Researcher: Which surface does this nanobody cover? The target is the bacterial mRNA interferase YafQ.

Target: MLIIQTTKQFEKDYKKIFKSGQKDMEKIKKIMTQLANSEQLEEKHRDHILIGNHIGRRECHIESDWLLIYRFIDEDKIRFERTGSHSELFS

Starting nanobody: QVQLVESGGGLVQAGGSLRLSCAASGSTISTYLLGWYRQAPGKQREVVATSTPSGDTDYADSVKGRFTISRDNDKNTVDLQMNNLKPEDTADYYCRAQDFFGLVPNGDYWGQGTQVTVSS

The predicted pose of the binder on its target:
């Protein structure tokens, strides 16, 4: 199991979504656990690398407009960096 | 299951310094809200300092500028550096790890405590 790291902005993003009460947080917990266990996600989550300004980062979809931005660090860590809607993360 | 073991407590003169350490075992604490708490005789347990998974810190007003919490997720530890100690800092000090993201059911763990006595 990879060592999980988070950014300060991920902590804020996560707390905002949690407090909204509008999202099923079990979905993001499941995906985070799968990624930390080096499991391949189902195709519906559209896990892929990002390019350009976001090189080295990966994106997957918790839901169609609920994204999770992360990266692998060294050979033993995963860092969750952002979560939220496409407009929140890329505007 | 996470097990927390505090160390570094003892007797120190007012104005002195002491470093408390909390070693975690059983699981990594990288996703936990870590904290130091204290309880003086006859008083309620109070929070002293906390550190989020990313290392964002918060302190009780009574210790700001004197105490520093630091975490090391690679070593699975959290420390409390206590400077300019005062007799009113005398208490049992406890380490706590709380599930921050909801990834661990019932993830709320306490250490056994370490005694700090500050003499005048």
């Amino acid at each position: 199991m990879l060592i999980i790291q988070t950014t300060k902005q991920f902590e804020k993003d996560y707390k905002k979504i949690f407090k909204s009460g509008q999202k099923d947080m079990e979905k993001i917990k499941k995906i985070m656990t799968q990624l930390a266990n080096s499991e391949q996600l189902e195709e519906k989550h559209r896990d892929h690398i990002l390019i350009g300004n976001h090189i080295g980062r990966r994106e997957c979809h918790i839901e169609s407009d609920w994204l999770l931005i992360y990266r692998f660090i060294d050979e033993d860590k995963i860092r969750f960096e952002r979560t939220g809607s496409h407009s929140e993360l890329f505007s | 299951q996470v097990q927390l073991v505090e160390s570094g407590g003892g007797l120190v003169q007012a104005g002195g310094s002491l470093r408390l350490s909390c070693a975690a075992s059983g699981s990594t604490i990288s996703t936990y809200l870590l904290g130091w708490y204290r309880q003086a005789p006859g008083k309620q347990r109070e929070v002293v300092a906390t550190s989020t998974p990313s290392g964002d810190t918060d302190y009780a007003d009574s210790v700001k500028g004197r105490f520093t919490i630091s975490r090391d997720n690679d070593k699975n530890t959290v420390d409390l550096q206590m400077n300019n100690l005062k007799p009113e800092d005398t208490a049992d000090y406890y380490c706590r790890a709380q599930d921050f993201f909801g990834l661990v059911p019932n993830g709320d763990y306490w250490g056994q405590g370490t005694q700090v006595t500050v003499s005048s």

Modeller: It covers a strand carrying target I4 and T6, a helix carrying K8, F10, E11 and Y14, and the helical residues K29 and M32. Numbering is sequential along each chain, with no antibody scheme. All structures and binding effects here are computed and await experimental testing.

In the binder's CDR1, S30 hydrogen-bonds to the backbone of target I4, while T31 rests against that residue. In CDR2, T52 and S54 hydrogen-bond to target E11, and D56 forms a salt bridge with target K8. In CDR3, F101 nestles among target T6, F10, E11 and Y14, while L103 covers target K29 and M32.

Researcher: What do the binder mutations P53A and S54Y do in CDR2?

Modeller: Predicted binding is much weaker. Binder P53 only grazes the target, but S54 bonds to target E11 through both backbone and side chain. Tyrosine may be too large there, and alanine may loosen the loop. The variant has no reliable placement, so both ideas are inferences.

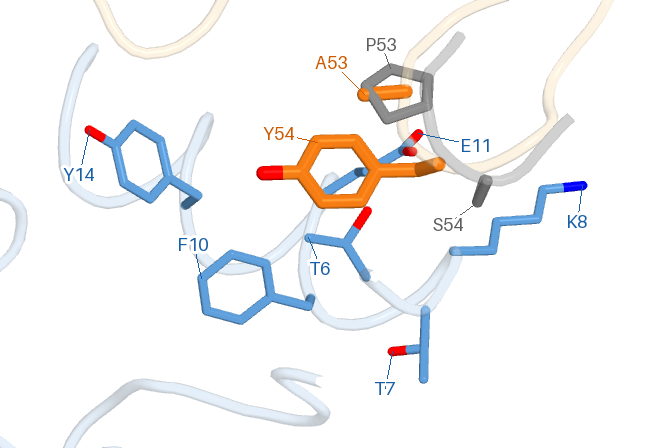
Binder S54Y and P53A overlaid on the parent's pose, with old side chains gray, new ones orange and target residues, including K8 and E11, blue. The close-ups each come from a single predicted structure, whose polar contacts are dashed; the text goes by what most predictions agree on, which may be fewer bonds.

Researcher: What about T28Y, D56T and Q98E, one in each CDR?

Modeller: That is a predicted gain, and this design becomes the parent, the base for further mutations. Binder Y28 lies against target I3, where threonine had no steady contact. T56 gives up the salt bridge to target K8, and binder position 98 still makes no lasting contact. Burying an aromatic ring against isoleucine plausibly helps, though no mutation is isolated.

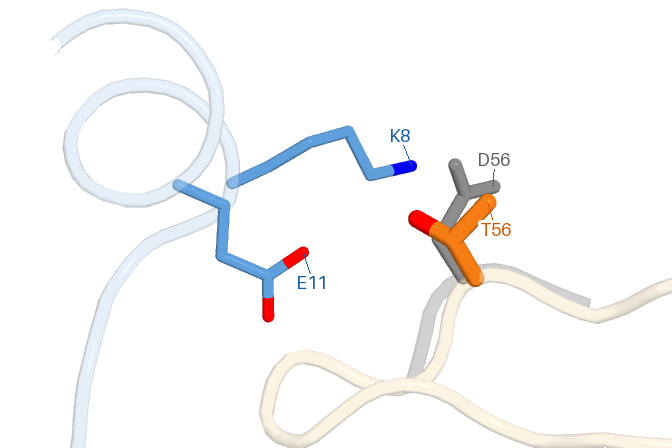
Binder D56T beside target K8 and E11.

Researcher: And P53W with F100K?

Modeller: It is a far poorer predicted binder, with no dependable pose. In the parent's CDR3, F100 lies along target E11 and K15. Lysine removes that broad ring and may repel target K15, while tryptophan could crowd CDR2.

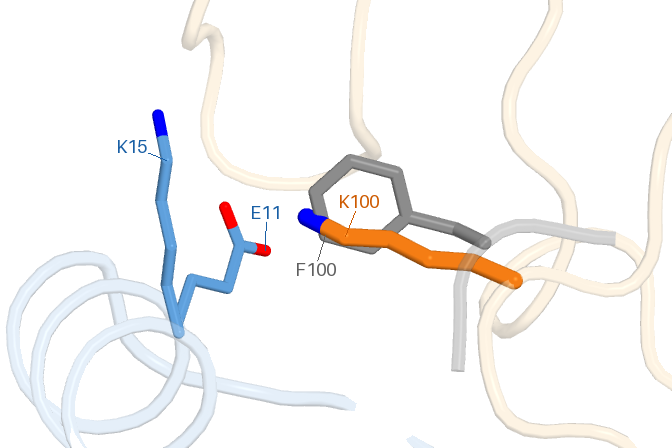
Binder F100K beside target E11 and K15.

Researcher: How do T31A, F101V and L103Y fare?

Modeller: Predicted binding is greatly reduced, and the new contacts are uncertain. Alanine offers target I4 less surface, and valine probably cannot fill the space between target T6, F10 and Y14. The tyrosine's effect cannot be separated from those changes.

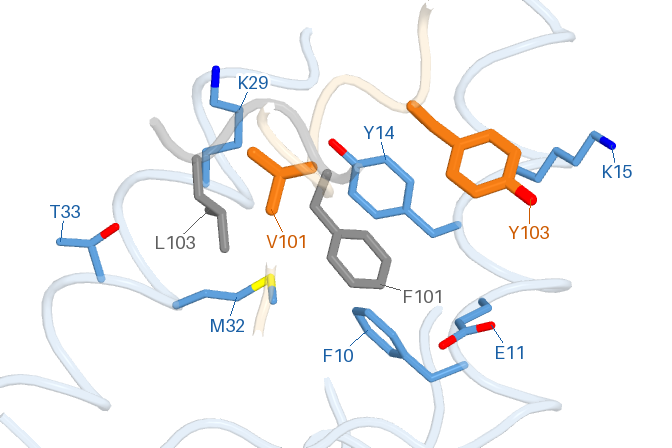
Binder F101V and L103Y near target F10, Y14, K29 and M32.

Researcher: What follows from S30P, P53G and F100L?

Modeller: A large predicted loss, without a trustworthy complex. Proline lacks the hydroxyl that binder S30 offers the target I4 backbone. Glycine may make CDR2 too flexible, and leucine may cover target E11 and K15 less well.

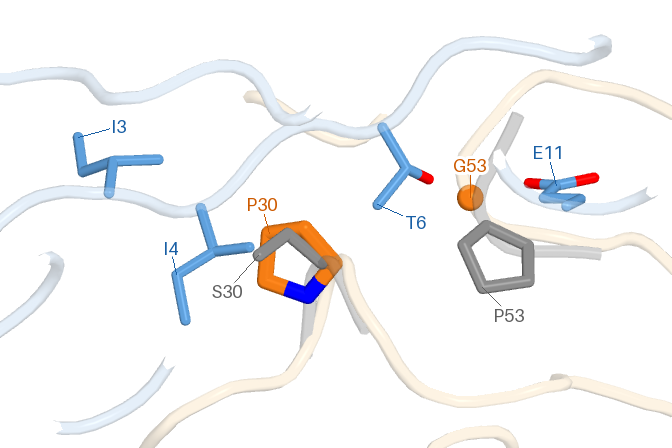
Binder S30P and P53G near target I4, T6 and E11.

Researcher: Suppose the step is S30W and G102W.

Modeller: This is expected to be a much weaker binder. The parent's S30 bonds to target I4, and its G102 backbone bonds to target K29. Both close approaches may leave no room for tryptophan, although the variant cannot be placed with confidence.

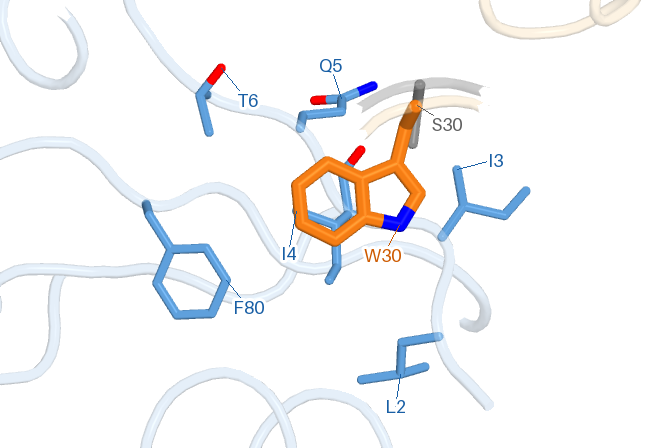
Binder S30W overlaid on the parent's pose near target I3, I4 and Q5.

Researcher: What happens with Y28T and F100L?

Modeller: Predicted binding is weaker. Binder T28 loses touch with target I3, and L100 with target E11 and K15. Binder F101 also loses its contact with target E11, and G102 its bond to target K29. That suggests the F100 ring helps seat its CDR3 neighbours, though either mutation could contribute to the loss.

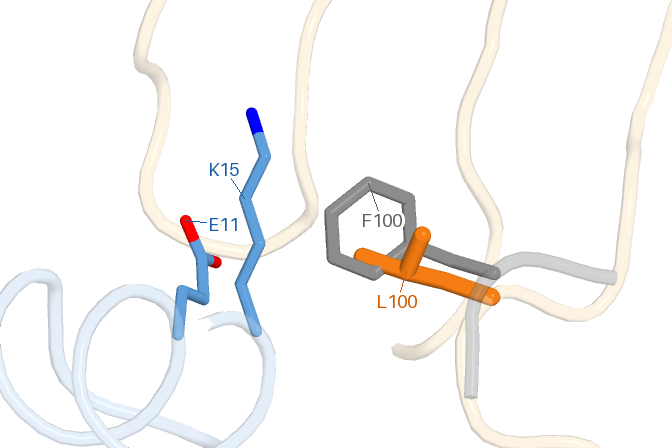
Binder F100L beside target E11 and K15.

Researcher: And Y28M, F100E and L103S together?

Modeller: The predicted loss is large, and no clear pose emerges. Glutamate would put a negative charge beside target E11, serine would leave target M32 less covered, and methionine replaces the ring against target I3. Any of these could contribute.

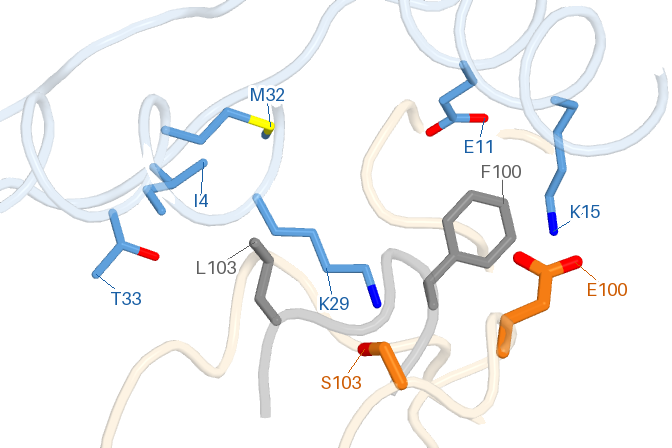
Binder L103S and F100E overlaid on the parent's pose near target E11, K15, K29 and M32.

Researcher: What about the neighbouring pair G102L and L103D?

Modeller: Predicted binding is far weaker, with the arrangement unresolved. Aspartate could in principle pair with target K29, but it is a poor partner for the nonpolar target M32. Leucine may also obstruct the backbone approach that glycine allows.

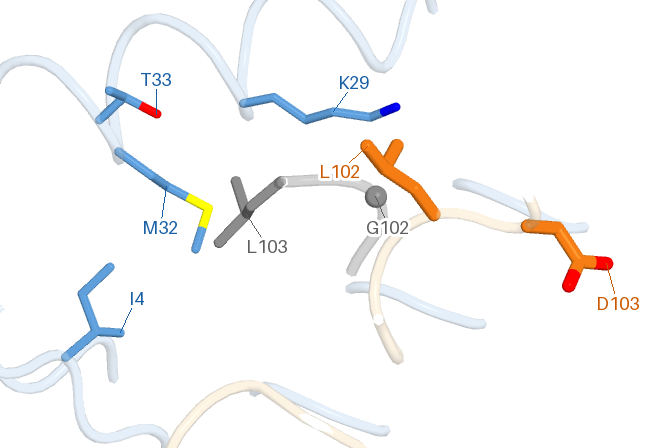
Binder L103D and G102L overlaid on the parent's pose near target K29 and M32.

Researcher: How does a step with Y28T, T52S and P53I turn out?

Modeller: It gives a much poorer predicted binder that lacks a reliable pose. The ring against target I3 is gone. Serine keeps a hydroxyl that might still reach target E11, but replacing the adjacent proline may reshape the loop presenting it.

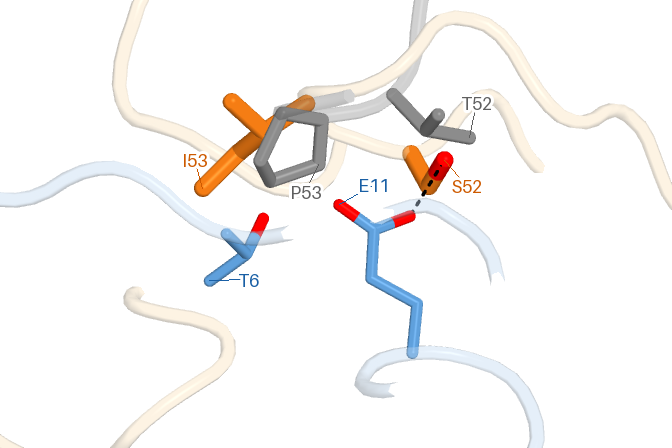
Binder P53I and T52S near target T6 and E11.

Researcher: What do F100V and F101M do?

Modeller: Predicted binding is sharply reduced. Both residues stay hydrophobic, but the parent's two rings spread across the target helix from F10 to K15. Their flat shape may matter, though there is no dependable structure to confirm it.

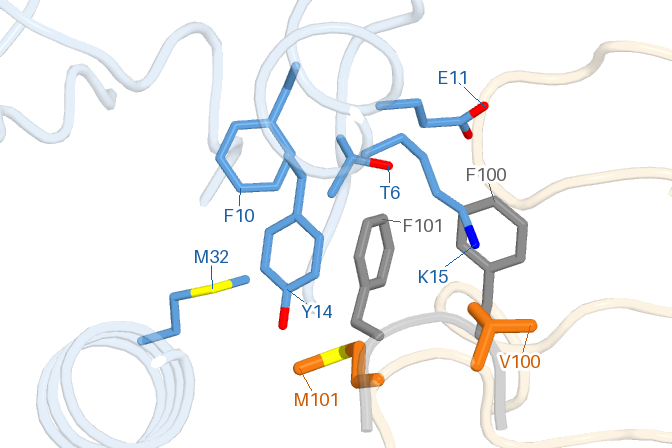
Binder F101M and F100V overlaid on the parent's pose near target F10, E11, Y14 and K15.

Researcher: And S30R with F101L?

Modeller: A large predicted loss, leaving the placement uncertain. Arginine is probably too long to reproduce serine's bond to target I4, and leucine may fit target F10 and Y14 less closely than a ring does.

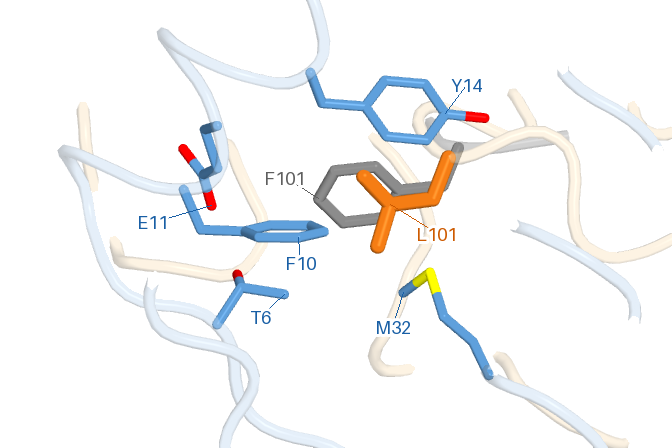
Binder F101L among target T6, F10, E11 and Y14.

Researcher: What comes of T31F, P53I and G102A?

Modeller: The variant is expected to be a far weaker binder. Each mutation adds bulk where the parent approaches the target, at target I4, T6 and K29 respectively. Crowding or altered loop shape is plausible, but the new contacts cannot be established.

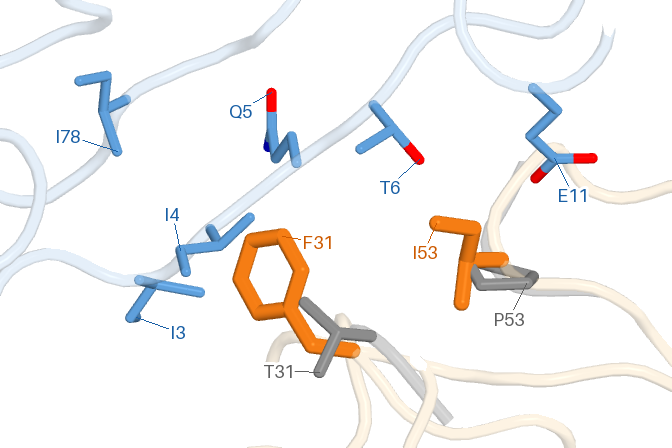
Binder T31F and P53I overlaid on the parent's pose near target I4, T6 and E11.

Researcher: How about F100I, F101I and L103Y?

Modeller: Predicted binding is much weaker, with no convincing pose. Branched isoleucines probably follow the target helix less well than the rings. As before, L103Y accompanies the loss of binder F101, so its own fit against target K29 and M32 remains unknown.

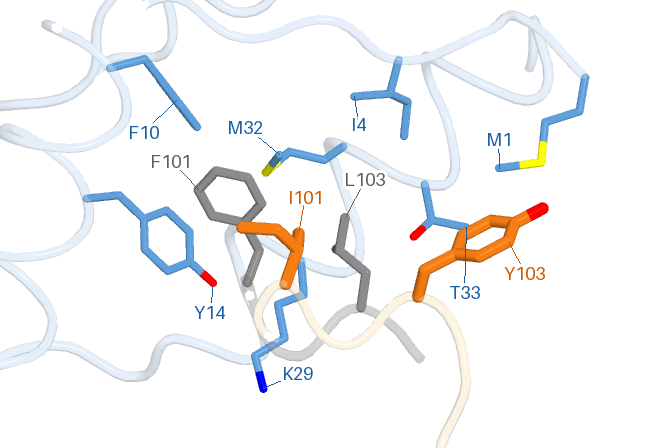
Binder F101I and L103Y overlaid on the parent's pose near target F10, Y14, K29 and M32.

Researcher: What happens with T31I and F101Y?

Modeller: Predicted binding is improved, and this becomes the parent. Binder I31 still meets target I4, now with a fully nonpolar side chain. Y101 keeps its ring against target T6, F10 and Y14 and its backbone bond to Y14, and adds a hydrogen bond to T6. Its contact with target E11 disappears, as does binder G102's bond to target K29. Better hydrophobic matching, the new bond or both may outweigh those losses.

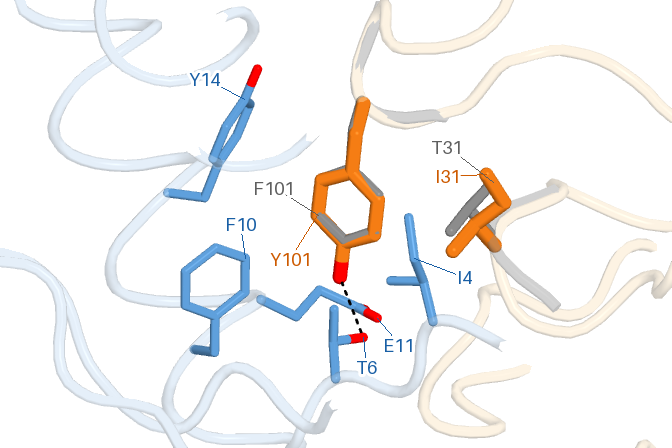
Binder F101Y and T31I near target I4, T6, F10 and Y14.

Researcher: And S30P, Y101L and G102Q?

Modeller: That makes a far poorer predicted binder, whose position is unclear. It removes the hydroxyls that bond to target I4 and T6, along with the central ring. Binder G102 now only brushes target K29, but glutamine could still strain the loop.

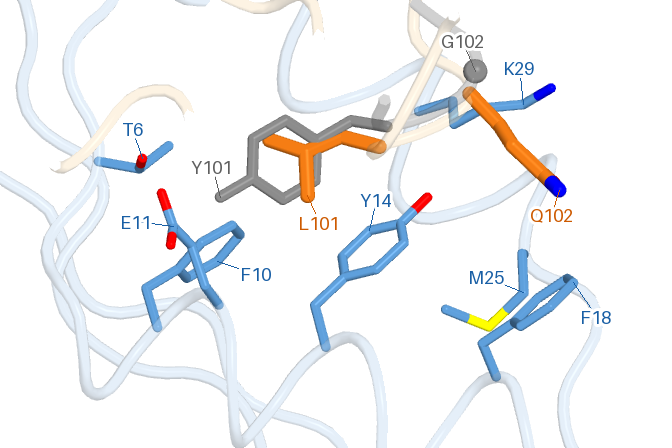
Binder Y101L and G102Q near target T6, F10, Y14 and K29.

Researcher: What do Y28S and Y101F do?

Modeller: Predicted binding is reduced. Binder S28 scarcely reaches target I3, where tyrosine rested. F101 loses the hydrogen bond to target T6 while regaining contact with target E11. Either lost interaction could be responsible.

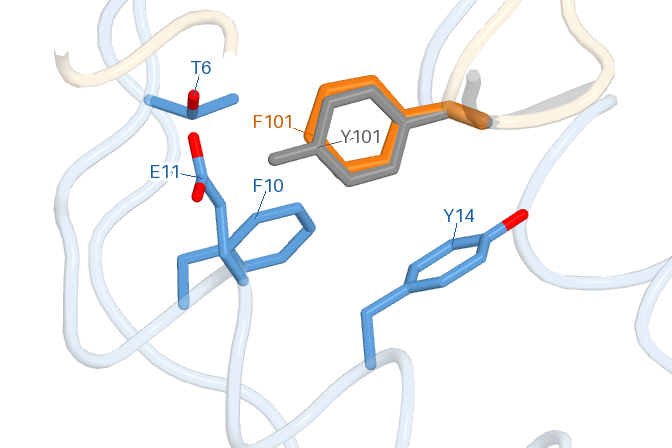
Binder Y101F among target T6, F10, E11 and Y14.

Researcher: How about Y101F with L103W?

Modeller: Predicted binding is stronger, and both mutations are kept. Binder F101 again trades the target T6 bond for contact with E11. W103 retains leucine's contacts with target K29 and M32, reaches target I4, hydrogen-bonds to target Y14 and bonds through its backbone to K29. Meanwhile binder Y28 shifts from target I3 to M1 and I4, and binder S54 from target K8 to T7. Tryptophan's broad ring and NH donor plausibly explain the gain, though it is never tested alone.

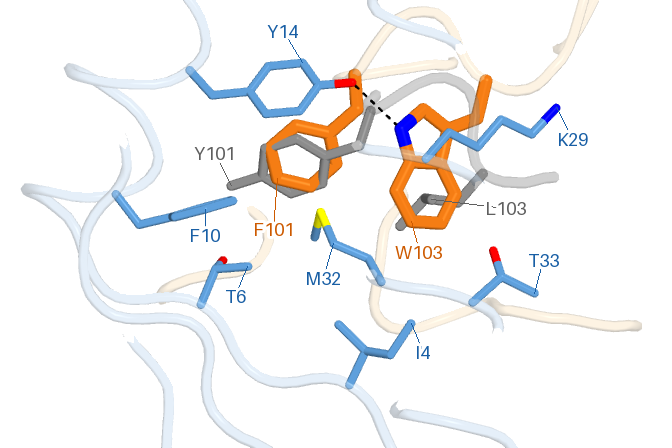
Binder Y101F and L103W near target I4, Y14, K29 and M32.

Researcher: Which design is best overall?

Modeller: The one carrying T28Y, T31I, D56T, Q98E and L103W, with phenylalanine restored at 101. It is expected to be a far stronger binder than the start, and its interface is confidently modelled.

Final nanobody: QVQLVESGGGLVQAGGSLRLSCAASGSYISIYLLGWYRQAPGKQREVVATSTPSGTTDYADSVKGRFTISRDNDKNTVDLQMNNLKPEDTADYYCRAEDFFGWVPNGDYWGQGTQVTVSS

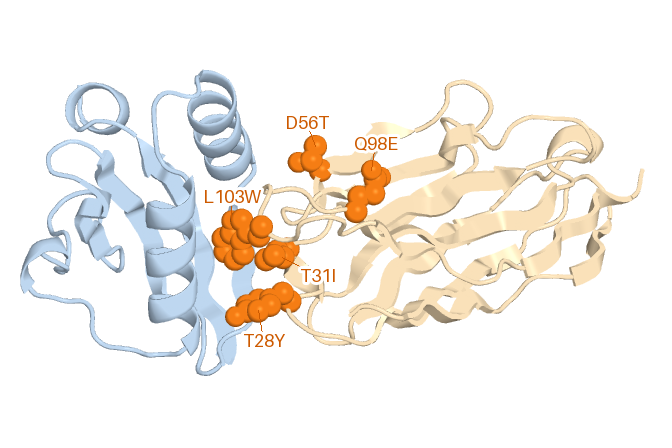
The whole final complex, with the target pale blue, the binder pale orange and side chains that differ from the start as orange spheres.

Researcher: So what does this target want from a binder?

Modeller: The predictions favor an aromatic CDR3: F100 along target E11 and K15, phenylalanine or tyrosine at 101 against target T6, F10 and Y14, and W103 spanning target I4, Y14, K29 and M32. In CDR1 they favor tyrosine at 28 and isoleucine at 31 over the target's hydrophobic N-terminal residues, with a small hydroxyl at 30 for the target I4 backbone. In CDR2, T52 and S54 supply hydrogen bonds to target E11, while the salt bridge to target K8 appears dispensable. Binder framework D74 pairs with target K77 but sits near the like-charged target D76, and its value is untested.

The predictions disfavor nonaromatic residues at binder 100 and 101, small polar or acidic ones at 103, and replacements of S30, P53 or G102. Every step combines mutations, so these preferences are inferred from patterns across the variants.